# A minibinder at the edge of a PRC-barrel domain

The starting design was an 85-residue minibinder that laid a helix and a strand against a PRC-barrel domain-containing protein from Methanocorpusculaceae. The complexes described here were modelled, so every structure and binding outcome is a prediction rather than a measurement.

Target sequence: MQSEQFTHNIRRKRVMSTDGKIIGQIKNVTFDAPTGQLRALVIRPDAGFDTTGYKLENDAITLPFEAVKDITDFIVVDRYMLR

Starting design: SPWAGLLDILLGYAETGPPAPKGGKEVRANFDEEEDGPEFENITLAELKTSLEAMLAFFRKQDSKIAKKYAKLLEAMIAEVEAAQ

In silico complex, binder last:
């Protein structure tokens, strides 16, 4: 068993919620210079994802890095960690 | 390109690395529409190099195959930044 879940191009790695819903794909991230510490994920939602109640900026949802709960074949996030 | 692995590195560092200091500078890595890696915003080459070196130092202390893979990617990224300076 290798780290095959880390060999995928991240632009192709999907984002899913802890409640089992597929959200979309990473558009960009923000991080701290000079430390390299991740701050936020910016996710482009799939057409089938219900974005009601989300603040969309340039057609994307922003979640803090603390929302990431697991990294498997998906980036697994708590989609309610918005504030 | 080593930059294709940058997001995995950032996520791994966030999961296991030190917390960000207060009052830092927020920068953006755009993965959208990029074939060979991210486009960076709001960062100088010196700042980017410093960030990569911090992550490299962290992963060099790890004793795992994935940390060694990340360290090699980070070394290649740093070399590219140095060449561009």
């Amino acid at each position: 068993m290798q780290s095959e879940q880390f060999t995928h191009n991240i632009r192709r790695k999907r984002v899913m919620s802890t409640d089992g819903k597929i959200i979309g794909q990473i558009k960009n991230v923000t991080f701290d210079a000079p430390t390299g510490q991740l701050r936020a994920l910016v996710i482009r939602p799939d057409a089938g994802f219900d974005t009601t109640g989300y603040k969309l900026e340039n057609d994307a949802i922003t979640l803090p890095f603390e929302a990431v709960k697991d990294i498997t074949d998906f980036i697994v996030v708590d989609r309610y960690m918005l504030r | 390109s080593p930059w294709a692995g940058l997001l995995d590195i950032l996520l791994g560092y966030a999961e296991t690395g030190p917390p960000a200091p207060k009052g830092g500078k927020e920068v953006r890595a755009n993965f959208d529409e990029e074939e060979d890696g991210p486009e960076f915003e709001n960062i100088t080459l010196a700042e980017l190099k410093t960030s990569l070196e911090a992550m490299l130092a962290f992963f060099r202390k790890q004793d795992s195959k994935i940390a060694k893979k990340y360290a090699k990617l980070l070394e290649a990224m740093i070399a590219e930044v140095e060449a561009a300076q």

The binder's first helix set L7, L10, L11 and A14 against a hydrophobic surface that included target I26, F31, L38, F65, I71 and I75. Its first strand and flanking loops paired, backbone to backbone, with target K27, V29, F31 and A33, while its second helix rested on the target loop around P34. Each variant was compared with its parent, the best design up to that point.

## The first strand and its neighbours

The first variant, E34→I in the loop after the strand, was predicted to boost binding. The glutamate had made a backbone hydrogen bond with target R11, whereas the isoleucine found no steady partner. Binder A20 and P21 gained contacts with target Q37 and D32, but the contacts offered no clear explanation. This variant became the parent.

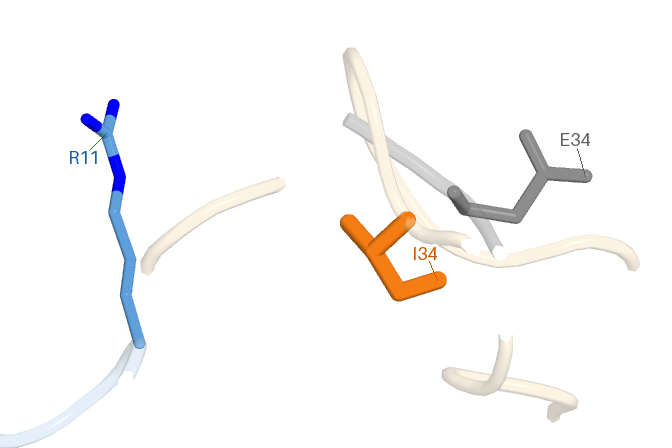
E34→I beside target R11, with the old side chain in gray, the new one in orange and target residues in blue. The close-ups each come from a single predicted structure, whose polar contacts are dashed; the text counts only contacts that most of the models share.

Combining L10→M in the first helix, K22→E in the following loop and E26→V in the strand was expected to reduce affinity. M10 extended its reach from target L38 to V29 and F31, and position 22 stayed free of the target. V26 still lay against target T30 and R39 but lacked the glutamate's hydrogen bond to T30 and salt bridge with R83. That loss was a plausible cause, though not an isolated one, and the parent was retained.

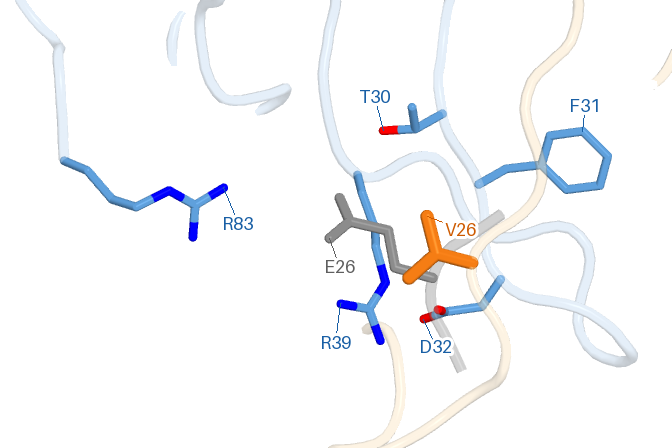
E26→V with target T30, F31, D32, R39 and R83.

L10→M together with Y13→H, also in the first helix, and V27→A in the strand was predicted to boost binding greatly. The flexible methionine again spanned target V29, F31 and L38. H13 kept contact with target Q37 while giving up the tyrosine's contacts with T35 and G36, and A27 preserved the pairing with target F31 but no longer reached A33. Salt bridges formed from binder D8 to target R12 and from binder E26 to target R39. No single substitution could be credited, and all three were carried forward.

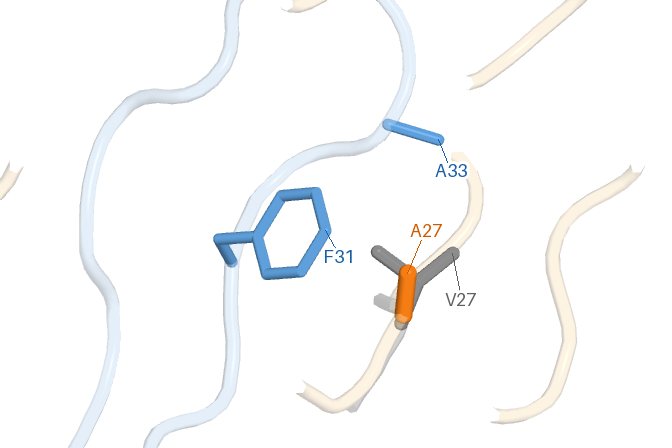
V27→A with target F31 and A33.

The set E15→L, A27→V and I34→D was predicted to be harmless, but no more helpful than that. In the first helix, L15 removed a like-charge approach to target D70 and lay along target residues 68 to 71. V27 made the same contacts as alanine, and D34 only grazed target H8, whereas the isoleucine had by now settled against target K13. Gains and losses may have cancelled, and the parent stayed.

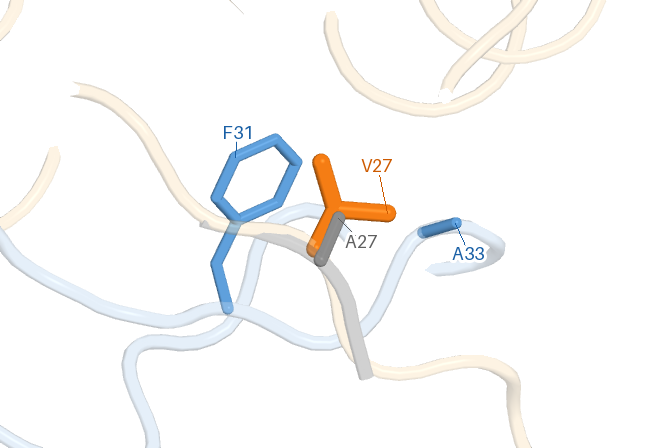
A27→V with target F31 and A33.

## The loops and the first helix

Three loop substitutions, G17→A, E35→S and D36→E, were expected to enhance affinity. None made a substantial contact: A17 brushed target Q37, S35 lost a faint touch on target N9, and position 36 remained unengaged. Hydrogen bonds appeared from binder H13 to target Q37 and from binder E26 to target T30. The benefit may have been indirect, perhaps through loop shape, since alanine is less flexible than glycine. This variant became the new parent.

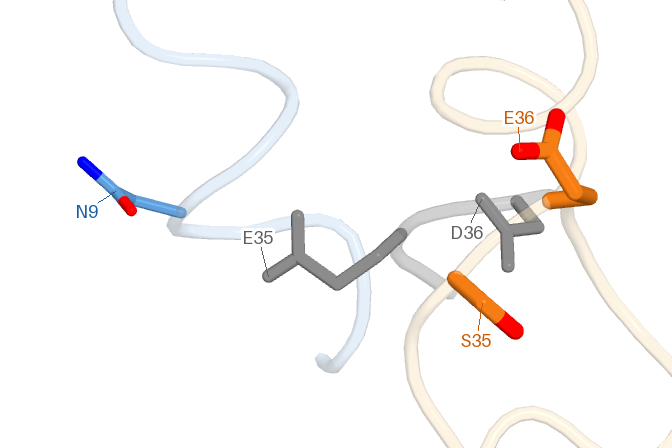
E35→S and D36→E with target N9.

L7→F, made alone in the first helix, was predicted to diminish binding. The ring added target V29 and I75 to the leucine's contact with I26, but binder M10 lost target V29, L11 lost target L38, and E26 lost its hydrogen bond to target T30. The bulkier side chain apparently made its contacts at its neighbours' expense, and it was dropped.

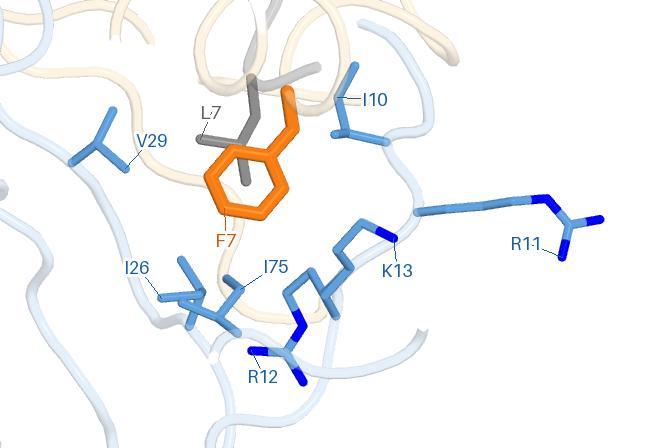
L7→F among target I26, V29, I75 and residues 10 to 13.

A large loss of affinity was expected from A14→T and E15→D in the first helix, with A20→I in the next loop. The variant could not be placed reliably on the target and was discarded. In the parent, A14 had fitted against target L38 and F65, E15 against I71, and A20 against D32, T35 and Q37. Branched side chains may have overfilled the two alanine sites, and threonine and aspartate both favor helices less than the residues they replaced.

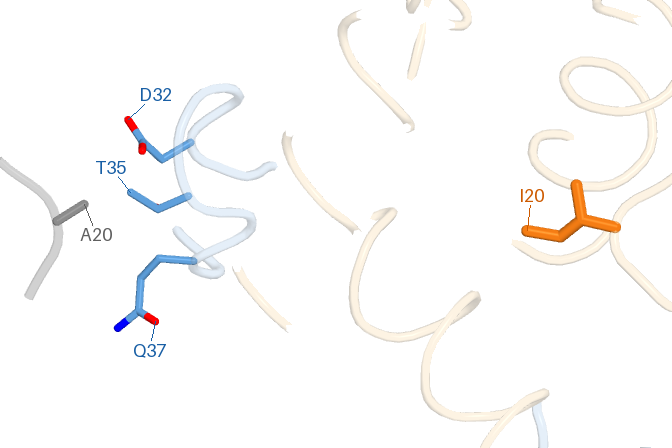
A20→I, laid onto the parent's pose, with target D32, T35 and Q37.

E15→Q, with the loop substitutions P18→I and I43→M, was predicted to be very harmful. No dependable complex emerged, and the parent stood. E15 had touched target I71, P18 had skimmed target Q37, and I43 had rested on target F31 and A33. Losing the proline could have loosened its loop, or methionine could have fitted poorly against F31, but these effects were not separable.

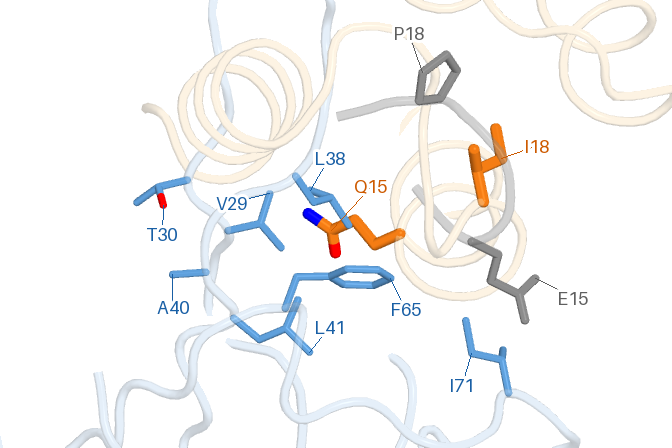
E15→Q and P18→I, laid onto the parent's pose, with target residues including L38, F65 and I71.

The single substitution E33→R, in the loop after the strand, was predicted to diminish binding sharply. The glutamate had no steady target contact, yet with arginine the binding mode became uncertain, so contacts did not explain the result. One possibility was repulsion, because the adjoining binder residues faced target R12, K27 and R44. The glutamate was kept.

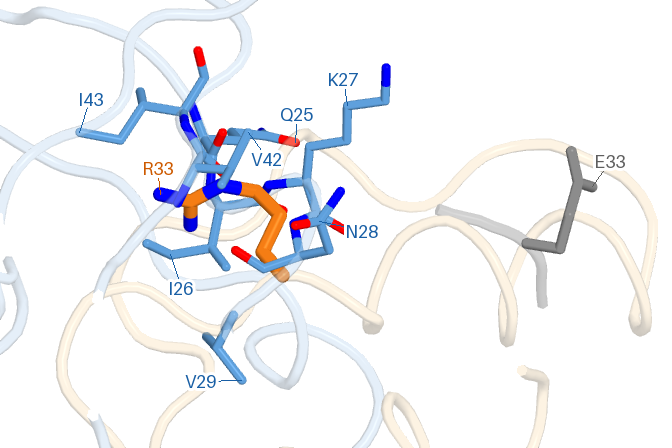
E33→R, laid onto the parent's pose, with target residues 25 to 29, V42 and I43.

## Around target F31 and the adjoining loop

Restoring M10→L and A27→V while adding A29→V in the strand was expected to reduce affinity severely. L10 touched only target F31, losing V29 and L38. Both valines kept their backbone pairing, and the one at position 29 added contacts with target V29 and F31. Binder E26 lost its salt bridge with target R39, and binder I43 lost target A33. Valine at 27 had been tolerated in an earlier combination, so the shorter reach at 10 or added crowding from 29 seemed likelier causes. The variant was rejected.

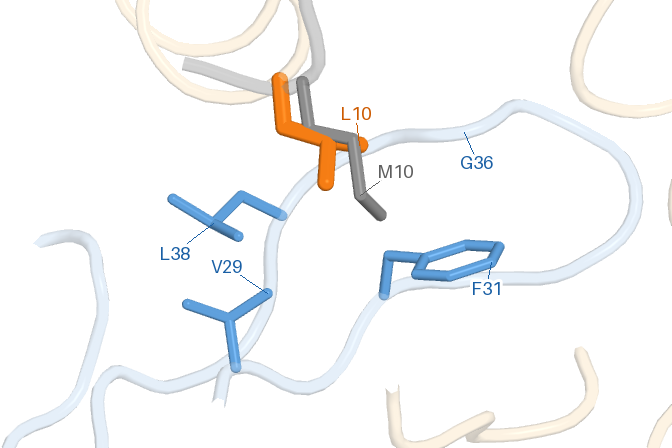
M10→L with target V29, F31, G36 and L38.

In the second helix, S51→L was predicted to be harmful. The serine had hydrogen-bonded to the backbone of target A33, which leucine's side chain cannot do; it leaned instead on target F31, T35 and G36. The binder's loop region gained backbone hydrogen bonds, but H13 lost target Q37 and E26 lost its bond to target T30. A small polar residue seemed better suited to this exposed stretch of target backbone, and serine stayed.

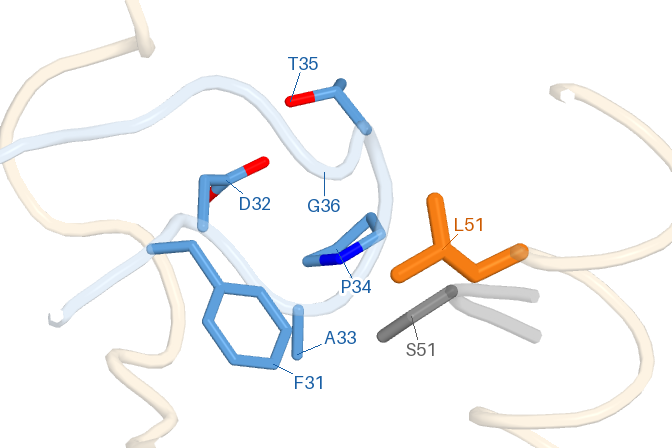
S51→L with target residues F31 to G36.

## Helix packing and the polar rim

The combination of L7→K in the first helix with E26→Q and R28→L in the strand was predicted to diminish binding greatly. It yielded no trustworthy pose and was set aside. A charge replaced the leucine that had met target I26, glutamine could not form E26's salt bridges with target R39 and R83, and leucine could not reproduce R28's hydrogen bond to target N28. Any of these could have contributed.

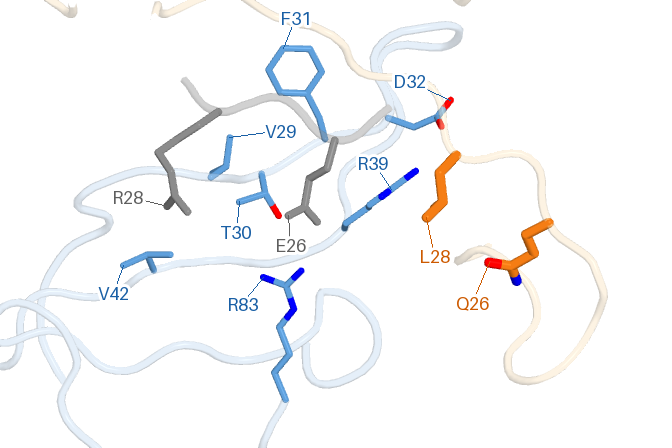
E26→Q and R28→L, laid onto the parent's pose, with target residues including T30, R39 and R83.

Affinity was expected to fall steeply with L7→F and L11→Y in the first helix and D32→E just past the strand. The binder's position was left unresolved, and the parent was kept. L11 had nestled among target K13, L38, I71 and I75, where a tyrosine beside the new F7 may have been too large. Glutamate preserved the charge of D32, but its extra length could have disturbed the salt bridge with target R44.

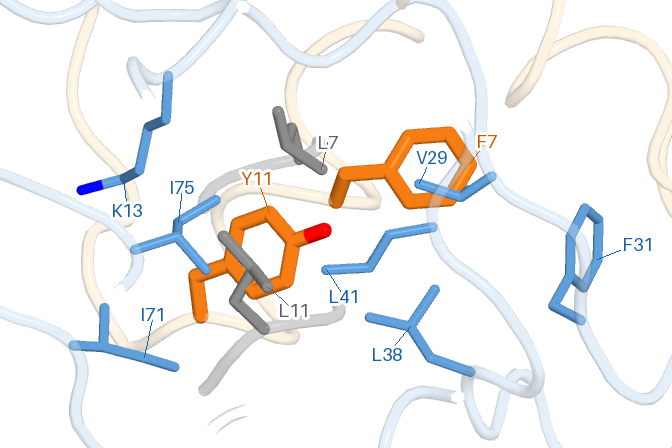
L11→Y and L7→F, laid onto the parent's pose, with target residues including K13, L38, I71 and I75.

G24→R before the strand, E47→D in the second helix and K69→A in the third were together predicted to be highly harmful. This variant had no convincing placement and was not adopted. G24 had made a backbone hydrogen bond with target R39, while E47 had scarcely reached target A33 and K69 had no steady contact. Arginine may have restricted the turn or repelled R39, although it was never tested alone.

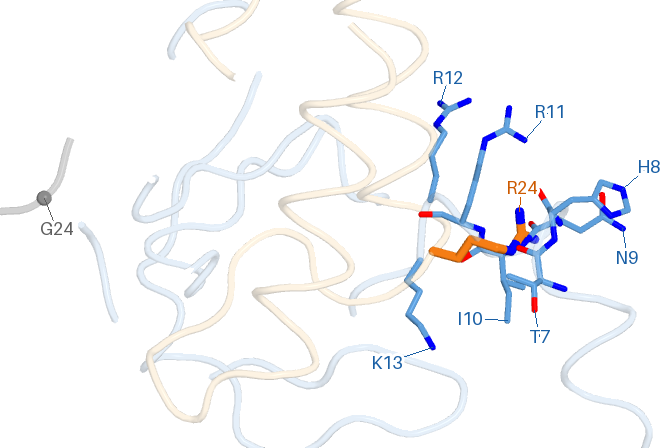
G24→R, laid onto the parent's pose, with target residues T7 to K13.

H13→Y, E26→V and D32→H were expected to reduce affinity. In the first helix, Y13 traded a hydrogen bond to target Q37 for one to the backbone of T35. On the strand, V26 lost the bond to target T30 and the salt bridges with R39 and R83. H32 merely grazed target R12, abandoning the pairing with K27 and the salt bridge with R44. Removing two acids from this basic rim probably mattered, and the parent remained.

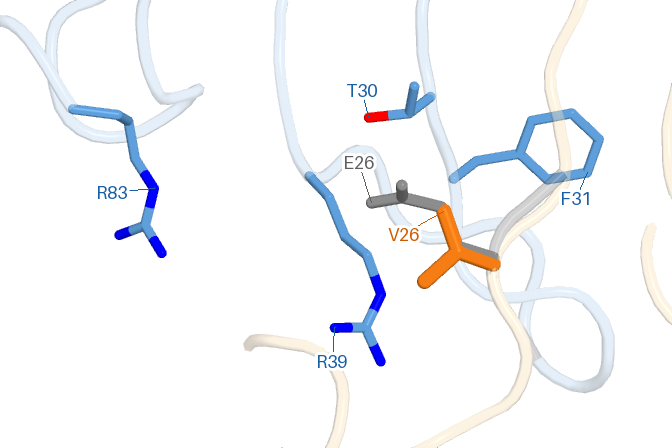
E26→V with target T30, F31, R39 and R83.

On its own, K25→D in the loop entering the strand was predicted to diminish binding drastically, leaving no well-defined complex. The lysine's only steady contact had been a backbone hydrogen bond with target A33, which aspartate could in principle also make. Repulsion from nearby target D32 or an altered loop conformation might have been responsible. The lysine was retained.

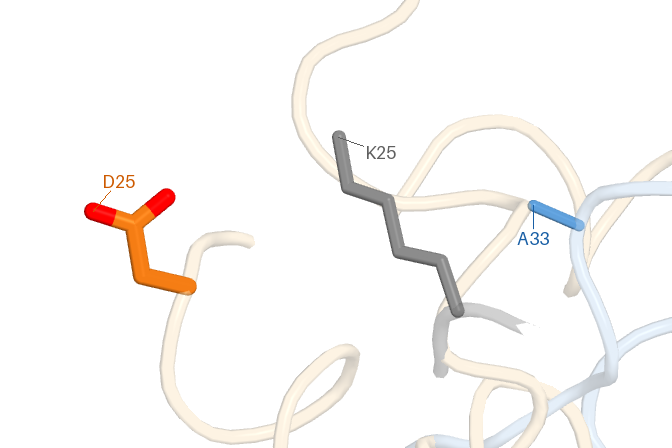
K25→D, laid onto the parent's pose, with target A33.

## The interface as a whole

The best design was the fifth variant, which carried L10→M, Y13→H, G17→A, V27→A, E34→I, E35→S and D36→E. It was predicted to bind far better than the starting design, with a confidently modelled interface.

Final design: SPWAGLLDIMLGHAETAPPAPKGGKEARANFDEISEGPEFENITLAELKTSLEAMLAFFRKQDSKIAKKYAKLLEAMIAEVEAAQ

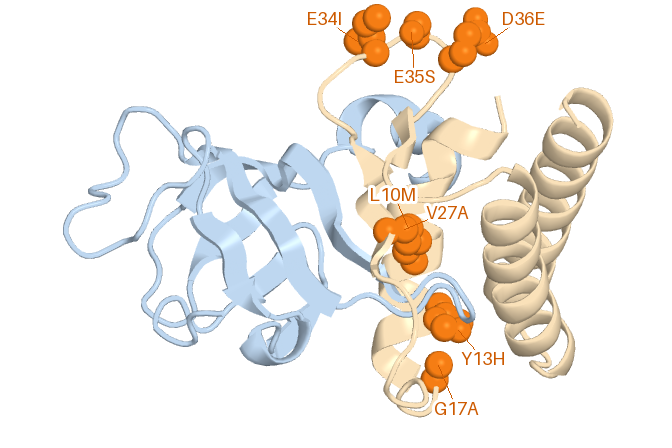
The final complex, with the target in pale blue, the binder in pale orange and side chains that differ from the start as orange spheres.

The predictions favored a binder that paired its backbone with target residues 27 to 33 and covered the adjacent hydrophobic surface without crowding it. That meant leucines at binder positions 7 and 11, methionine at 10 to span target V29, F31 and L38, and alanines at 14, 20 and 29, with alanine or valine at 27. At the rim, they favored acids at 26 and 32, facing target R39, R83 and R44, and a small hydrogen-bonding residue at 51. Much of this rested on combined substitutions. The clearest changes to avoid, each predicted to be harmful alone, were phenylalanine at 7, leucine at 51, and the charge reversals K25→D and E33→R.